Reading a nanobody interface on an EthD domain-containing protein, one substitution at a time

The target is an EthD domain-containing protein from Pseudomonadota, and the binder is a nanobody of 114 residues. Everything said here about structure or binding is a computed inference; none of it has been observed in an experiment. Residues are numbered sequentially along each chain.

Target sequence: MIKVVWFLKRAEGLPLAEFREWWLGHAQDVLNSQQAHLSGYVVNIRADDDDSAPGATSDDCEWDGIAEQWFADRAAFEAAYSNPSSATRADTLAHTSRFSRLVVDETRLR
Starting nanobody sequence: QVQLVESGGGLVQAGGSLRLSCAASGSISSFLMIGWYRQAPGKQRELVAAILDDGDLVYADSVKGRFTLSRDNAKNTVYLQMNSLKPEDTAVYYCNVYETRSYWGQGTQVTVSS

This is the structural model for those sequences.
């Protein structure tokens, strides 16, 4: 099992609500193109948290959310990323100001 | 650090043409995408045309067949040839370089009168 985490920050001047809408649509496109290789897929977008509640995400947080992907093995992972569409790449870069990727060892504690 | 300077904007009648230039000063060690965005008053900035690190070109559907992106690597310059301009093309046009994050020029105004 291979787990990958993507970190995204929204593009400058893009409201969080519009970024959320874009990401959920983008996530459906990812499902349509990678479904044969994915064992799991979860998108976590910062809560709509203009409140002052304890633990609310601050506006200077480096990220607006994470996507989590699971693959059965290395071959499935490599196949999912072998030939990304230029239109999809440009669309992602147009809606983000930065991103990062981390391959992780997941430990489920319950 | 990359500095981007746009030029070539202006006022033009519908059906006319403009050529925008974006000169990069400083060092570009690598990039994922270089291109042009535009922002009309009260609207979100949108991608117009870009070249990816593999050389592929991407255009917004609204400009396909009318706009042509090109790059002169020797001059470290990206061009946007805009033909058959429409009033809907009126916006501030921004050059962008995406390395590990986005870098923006100051913008150049394009106004298309009917």
């Amino acid at each position: 099992m291979i787990k990958v985490v993507w970190f995204l920050k929204r593009a400058e001047g893009l409201p969080l609500a519009e970024f959320r809408e874009w990401w959920l649509g983008h996530a459906q496109d990812v499902l349509n193109s990678q479904q044969a290789h994915l064992s799991g897929y979860v998108v976590n977008i910062r809560a709509d948290d203009d409140d002052s509640a304890p633990g609310a995400t601050s506006d200077d947080c480096e990220w607006d959310g994470i996507a989590e992907q699971w693959f059965a093995d290395r071959a499935a992972f490599e196949a999912a990323y072998s030939n990304p569409s230029s239109a999809t790449r440009a669309d992602t870069l147009a809606h983000t100001s930065r991103f990062s990727r981390l391959v992780v060892d997941e430990t489920r504690l319950r | 650090q990359v500095q981007l300077v746009e030029s070539g904007g202006g006022l033009v009648q519908a059906g006319g043409s403009l050529r925008l230039s974006c000169a990069a000063s400083g060092s570009i060690s690598s990039f994922l995408m270089i291109g042009w965005y535009r922002q009309a008053p009260g609207k979100q900035r949108e991608l117009v045309a870009a070249i990816l690190d593999d050389g592929d070109l991407v255009y917004a559907d609204s400009v396909k067949g009318r706009f042509t992106l090109s790059r002169d690597n020797a001059k470290n310059t990206v061009y946007l040839q805009m033909n058959s301009l429409k009033p809907e093309d009126t916006a501030v046009y921004y050059c962008n370089v995406y390395e590990t994050r986005s870098y923006w020029g100051q913008g150049t105004q394009v106004t298309v009168s009917s």

How does the starting design sit? In the model, it lies against a target helix running from Ser86 to Leu93 and Ala94, and against the strand just after it, Ser97 to Phe99. From the binder's CDR1, Leu32 rests on target Leu93 and Phe99, while Met33 covers Ala90 and Leu93. From CDR2, Leu52 and Val58 add greasy contact along the helix, Asp53 and Asp54 form salt bridges with target Arg89, and Asp56 hydrogen-bonds to Ser86. From CDR3, Tyr98 reaches the strand, and Ser102 pairs with Ser97 backbone to backbone. In the framework, Tyr37 touches Ala94 and Gln44 touches Glu18. This design is the first baseline. Each trial changes the baseline of the moment, and a substitution is carried forward only if it is predicted to improve binding.

Trial 1. Binder Arg101, in CDR3, sits close to target Arg98, so two positive charges face each other. Is predicted binding preserved, improved or reduced with lysine in place of Arg101?

Result: Preserved, by prediction; the baseline stays. Lys101 makes only light contact with target Ser97 and Arg98. The likely reason is that lysine keeps the positive charge, so the character of the spot hardly changes.

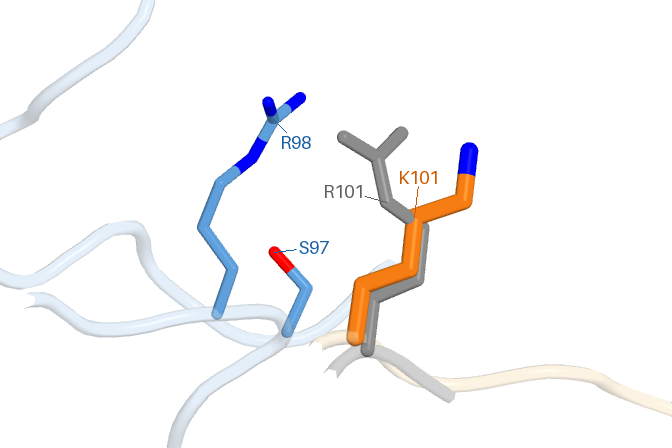
Lysine in place of binder Arg101, near target Ser97 and Arg98; the old side chain is gray, the new one orange and the target's residues blue. Dashes in these pictures mark polar contacts in a single prediction; the text counts only contacts that most of the models share.

Trial 2. Binder Tyr98 lies against target Leu93, Thr96, Ser97 and Phe99, and its side chain hydrogen-bonds to Thr96 and to the backbone of Arg98. Does glutamine in place of Tyr98 reduce the binder's predicted affinity?

Result: Yes, and by a large margin in the prediction; the baseline stays. The model no longer settles on a reliable placement for the complex, so there are no new contacts to read. Glutamine can still hydrogen-bond, but it has no aromatic ring to cover the greasy surface, which probably matters here.

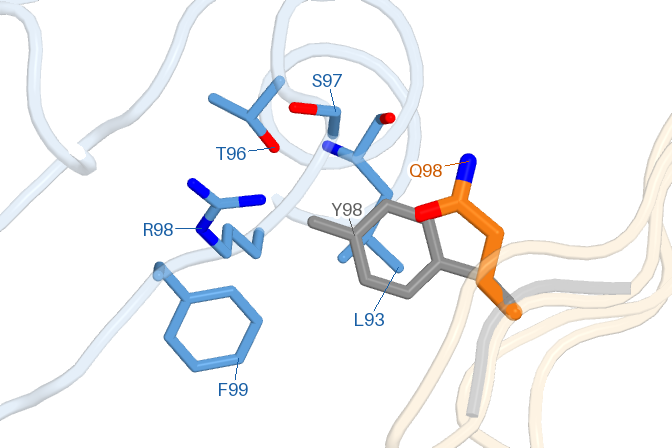
Glutamine in place of binder Tyr98, laid onto the earlier design's pose, with target Leu93, Thr96, Ser97, Arg98 and Phe99.

Trial 3. Binder Met33, in CDR1, nestles against target Ala90 and Leu93. True or false: isoleucine in place of Met33 would cost the binder some of its predicted binding.

Result: True; the predicted loss is large, and the baseline stays. Again the model finds no dependable placement. Both side chains are greasy, so hydrophobicity alone does not account for this. Isoleucine is shorter and branched, and may fill the space against the helix less well.

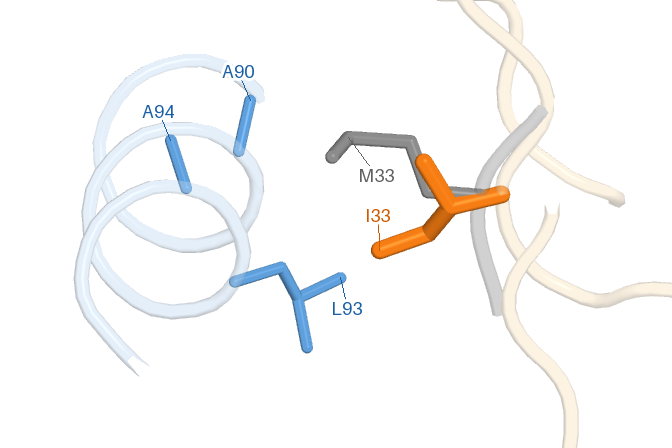
Isoleucine in place of binder Met33, laid onto the earlier design's pose, with target Ala90, Leu93 and Ala94.

Trial 4. Binder Thr100, in CDR3, just grazes target Arg98. With isoleucine in place of Thr100, is binding expected to hold, improve or weaken?

Result: It holds, by prediction, and the baseline stays. Ile100 grazes Arg98 much as threonine did, and binder Ser102 now also rests on target Ser97. A greasy side chain probably finds little to gain beside a charged arginine.

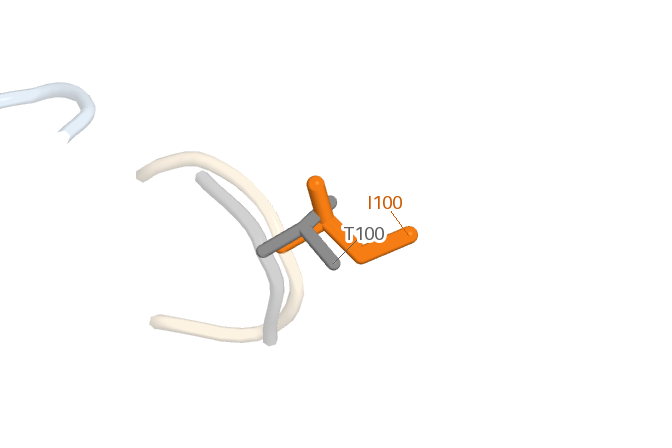
Isoleucine in place of binder Thr100, with no target residue close enough to be drawn.

Trial 5. Return to binder Arg101, with its like charge near target Arg98. Does glutamate in place of Arg101, a full reversal of charge, lower the predicted affinity?

Result: No, the prediction leaves it about as it was, and the baseline stays. Glu101 lies against Arg98, yet the model reports no salt bridge between them. That may be why removing the like charge brings no visible gain.

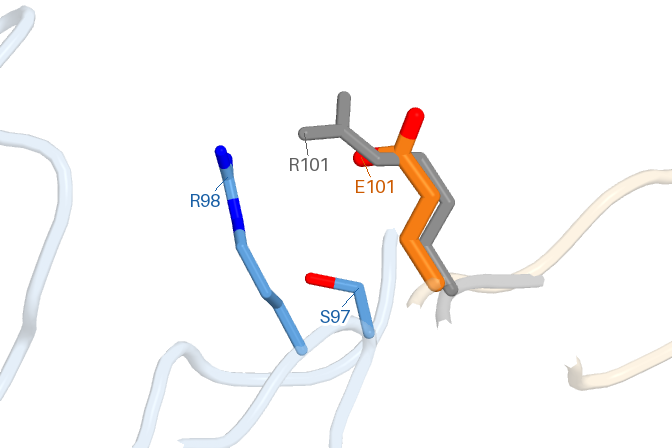
Glutamate in place of binder Arg101, near target Ser97 and Arg98.

Trial 6. Binder Tyr98 offers both a ring and a hydroxyl group, and its hydrogen bonds go to target Thr96 and the backbone of Arg98. True or false: phenylalanine in place of Tyr98, which keeps the ring and drops the hydroxyl, would cost predicted binding.

Result: False; predicted binding is retained, and the baseline stays. Phe98 still covers Leu93, Thr96, Ser97 and Phe99, and touches Arg98 as well, while both hydrogen bonds are gone. Ser102 also gains contact with Ser97. The inference is that the aromatic ring matters more here than the hydroxyl.

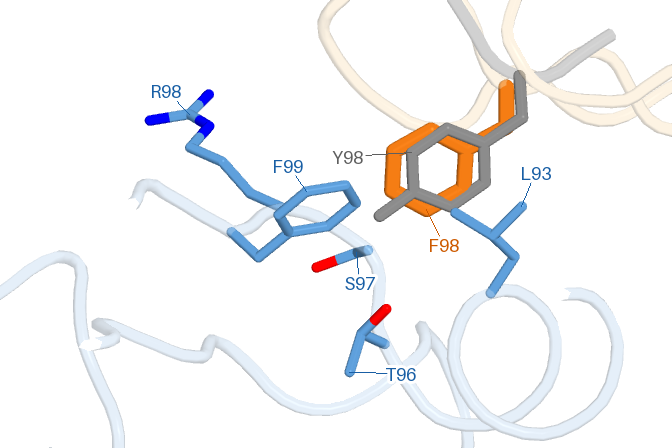
Phenylalanine in place of binder Tyr98, with target Leu93, Thr96, Ser97, Arg98 and Phe99.

Trial 7. Binder Ser102 pairs with target Ser97 through a hydrogen bond from backbone to backbone. Following alanine in place of Ser102, is predicted binding preserved, improved or reduced?

Result: Preserved in the prediction, and the baseline stays. The backbone pairing survives, and Ala102 also rests against Ser97. This makes sense, since a bond between backbones does not depend on the serine hydroxyl.

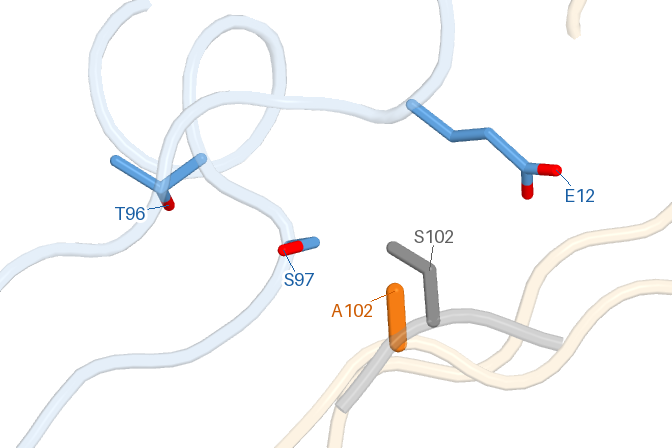
Alanine in place of binder Ser102, with target Glu12, Thr96 and Ser97.

Trial 8. Binder Leu52, in CDR2, lies on target Ser86 and Arg89. Does phenylalanine in place of Leu52 reduce the predicted affinity for the target?

Result: Yes, the model expects a large drop, and the baseline stays. No trustworthy placement emerges. Phenylalanine is greasy too, but bulkier, and the space beside the helix may not admit it.

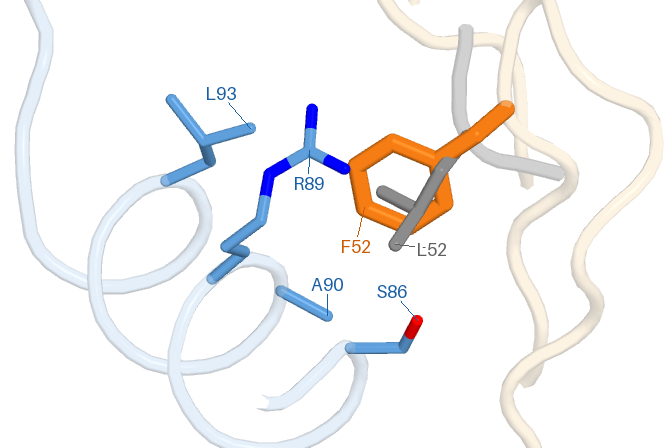
Phenylalanine in place of binder Leu52, laid onto the earlier design's pose, with target Ser86, Arg89, Ala90 and Leu93.

Trial 9. Take binder Tyr98 once more, with its broad contact across Leu93, Thr96, Ser97 and Phe99 and its two hydrogen bonds. True or false: serine in place of Tyr98 would cost the binder some of its predicted binding.

Result: True; a large loss is predicted, and the baseline stays. The model cannot place this variant with confidence. Serine keeps a hydroxyl but is small and has no ring, so the greasy patch is probably left uncovered.

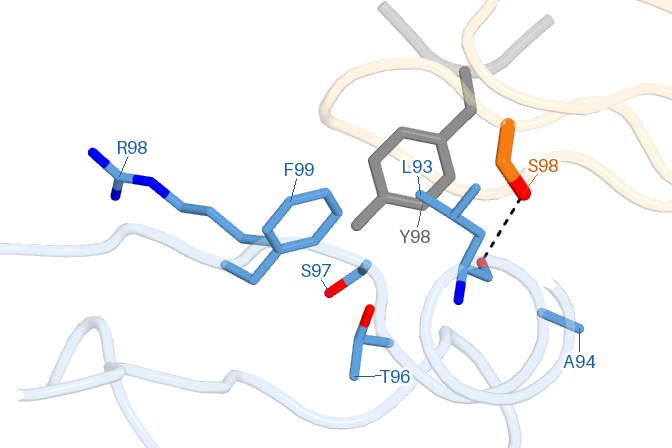
Serine in place of binder Tyr98, with target Leu93, Ala94, Thr96, Ser97, Arg98 and Phe99.

Trial 10. Binder Glu99 is in CDR3, next to Tyr98, but has no lasting contact with the target. Is predicted binding preserved, improved or reduced by leucine in place of Glu99?

Result: Improved, according to the prediction, so Leu99 is carried into a new baseline. Leu99 makes no lasting contact either. Ser102 now rests on Ser97, but the same contact appears in trials 4 and 6 without a gain, so the contacts do not explain the improvement.

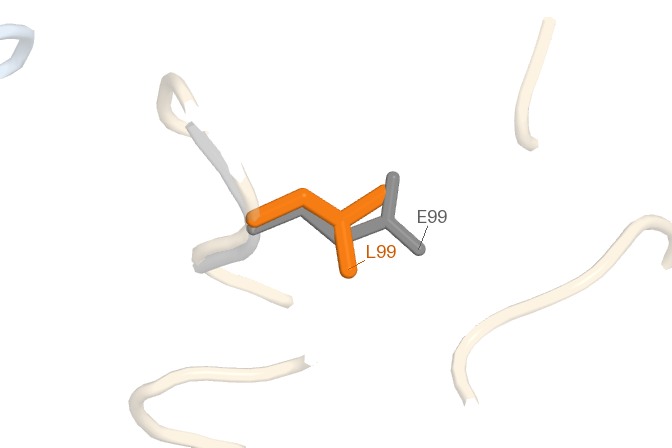
Leucine in place of binder Glu99, with no target residue close enough to be drawn.

Trial 11. The baseline now carries Leu99. Its neighbour, binder Thr100, still only brushes target Arg98. Does glutamate in place of Thr100 reduce the predicted affinity?

Result: No, the prediction raises it, and Glu100 joins Leu99 in the new baseline. Its direct contact with Arg98 is still slight. A negative charge near a positive one is plausibly favourable even without a firm contact, which would also fit the neutral result for isoleucine in trial 4, although that was tried beside Glu99.

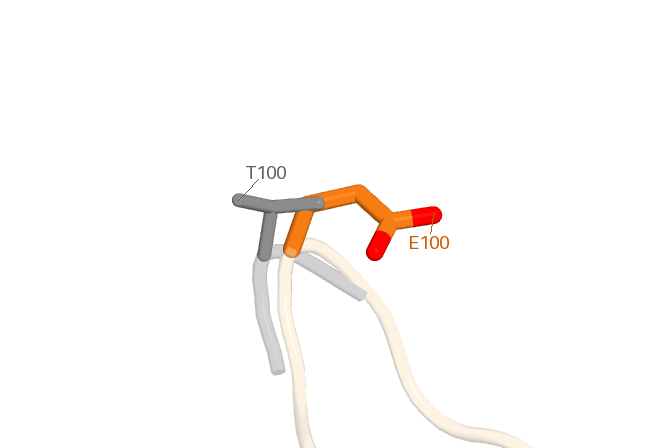
Glutamate in place of binder Thr100, with no target residue close enough to be drawn.

Trial 12. Binder Ile34, in CDR1, follows Met33 but has no lasting contact with the target. True or false: leucine in place of Ile34 would cost some of the predicted binding.

Result: False; binding is predicted to be retained, and the baseline stays. Leu34 has no lasting target contact either. The two side chains are alike in size and greasiness, so a small effect is unsurprising.

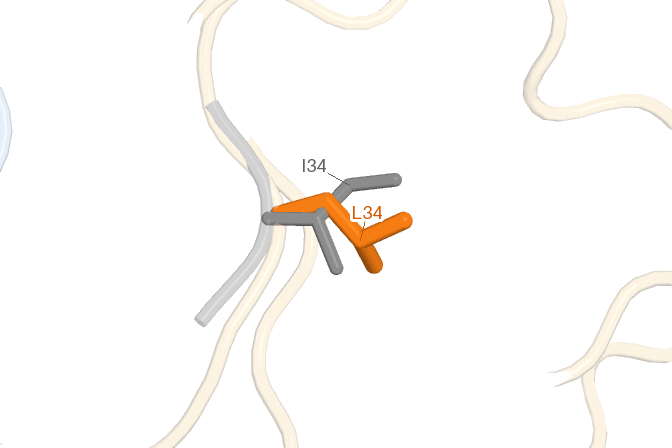
Leucine in place of binder Ile34, with no target residue close enough to be drawn.

Trial 13. In the current baseline, binder Arg101 forms a salt bridge with target Glu12 and lies against Arg98. Glutamate at this position was tried in trial 5, in the starting design. Does glutamate in place of Arg101 now leave predicted binding preserved, improved or reduced?

Result: Reduced, by prediction, and the baseline stays. Glu101 has only light contact with Ser97 and Arg98, and the salt bridge is gone. Glutamate shares the charge of Glu12, so it cannot replace that bond. The starting design had no such bond to lose, which may be why the earlier result differs.

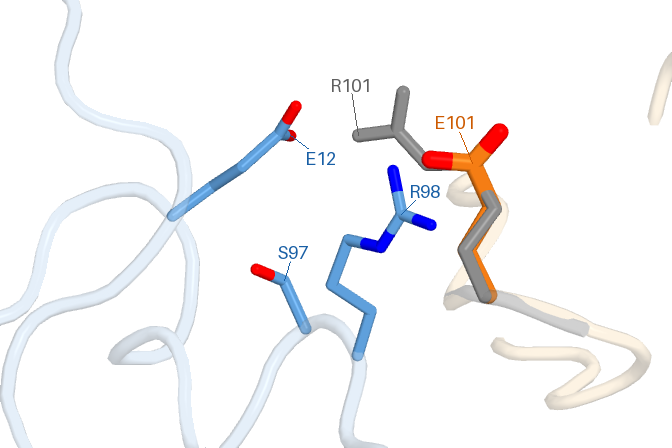
Glutamate in place of binder Arg101 in the current baseline, with target Glu12, Ser97 and Arg98.

Trial 14. Binder Leu52 now touches target Ala90 as well as Ser86 and Arg89. Does serine in place of Leu52 reduce the predicted affinity?

Result: Yes, by a large margin in the model, and the baseline stays. No reliable placement is found. Serine is small and polar, and probably gives up the greasy contact that leucine supplies.

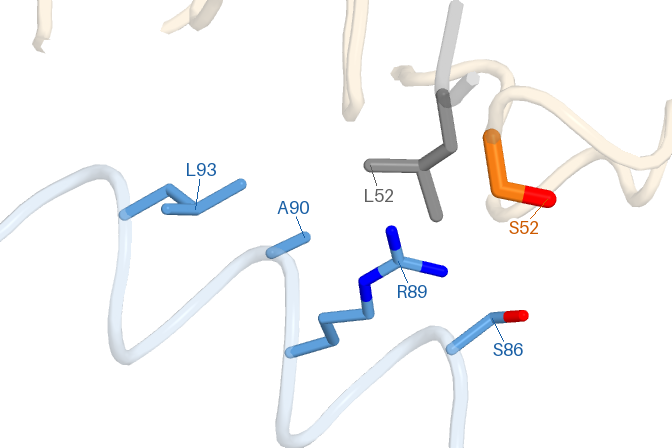
Serine in place of binder Leu52, with target Ser86, Arg89, Ala90 and Leu93.

Trial 15. Binder Arg101 still holds its salt bridge to target Glu12 and its contact with Arg98. True or false: leucine in place of Arg101 would cost predicted binding.

Result: True; some binding is predicted to be lost, and the baseline stays. Leu101 still lies against Arg98 but, having no charge, cannot bridge to Glu12. With trial 13, this suggests that the positive charge is what counts in this baseline.

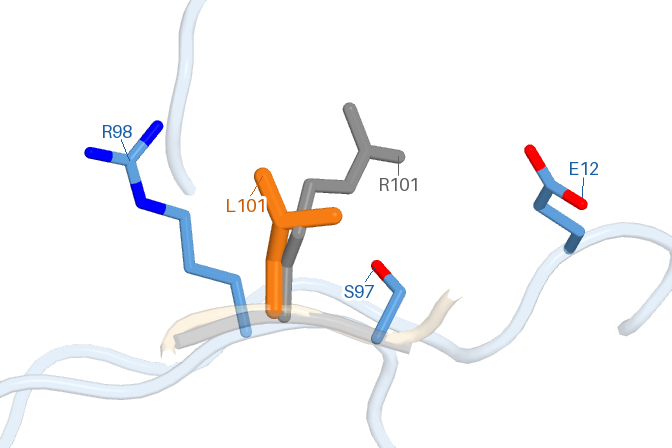
Leucine in place of binder Arg101, with target Glu12, Ser97 and Arg98.

Trial 16. Binder Asp54, in CDR2, shares target Arg89 with Asp53, each forming a salt bridge to it. With arginine in place of Asp54, is binding expected to hold, improve or weaken?

Result: It weakens, by prediction, and the baseline stays. Arg54 now sits near Arg89 with the same charge. Attraction has probably given way to repulsion.

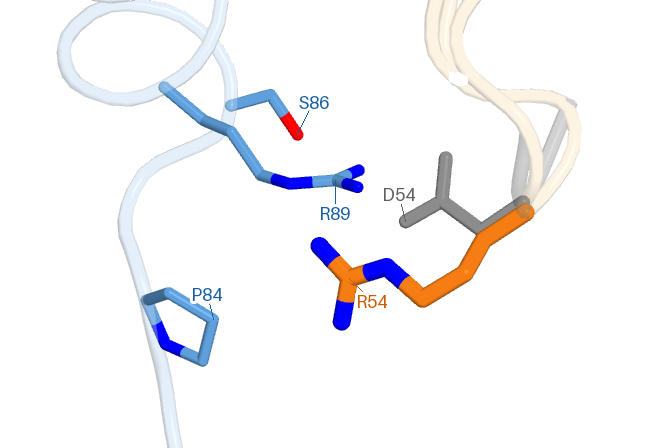
Arginine in place of binder Asp54, with target Pro84, Ser86 and Arg89.

The best design overall is therefore the one from trial 11, which differs from the start by Leu99 and Glu100. It is predicted to bind far better than the starting design, though confidence in its modelled interface is only moderate.

Final nanobody sequence: QVQLVESGGGLVQAGGSLRLSCAASGSISSFLMIGWYRQAPGKQRELVAAILDDGDLVYADSVKGRFTLSRDNAKNTVYLQMNSLKPEDTAVYYCNVYLERSYWGQGTQVTVSS

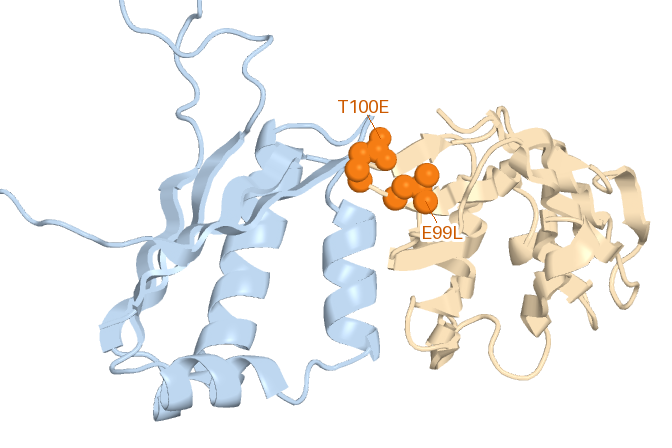
The whole final complex, with the target pale blue, the binder pale orange, and the side chains that differ from the start shown as orange spheres.

What, then, does this target want from a binder? The predictions favor an aromatic ring at position 98, against Leu93 and Phe99: tyrosine and phenylalanine both serve, while glutamine and serine fail badly. They favor methionine over isoleucine at 33, and at 52 a leucine, neither bulkier like phenylalanine nor small and polar like serine. Near target Arg89 they favor negative charge, and arginine at 54 is best avoided.

At 101, the answer depends on the surroundings. Lysine and glutamate make little difference in the starting design, but once Leu99 and Glu100 are present, arginine is favored, apparently for its bridge to Glu12. At 102, the backbone pairing seems to matter more than the side chain, since alanine is tolerated. Leucine at 99 and glutamate at 100 each bring a predicted gain, yet glutamate was tried only with Leu99 already in place, and neither gain is explained by a firm new contact of its own. In the final model, target Glu12 is also met by binder Arg45 and Trp104, but those positions were never varied, so their worth remains open.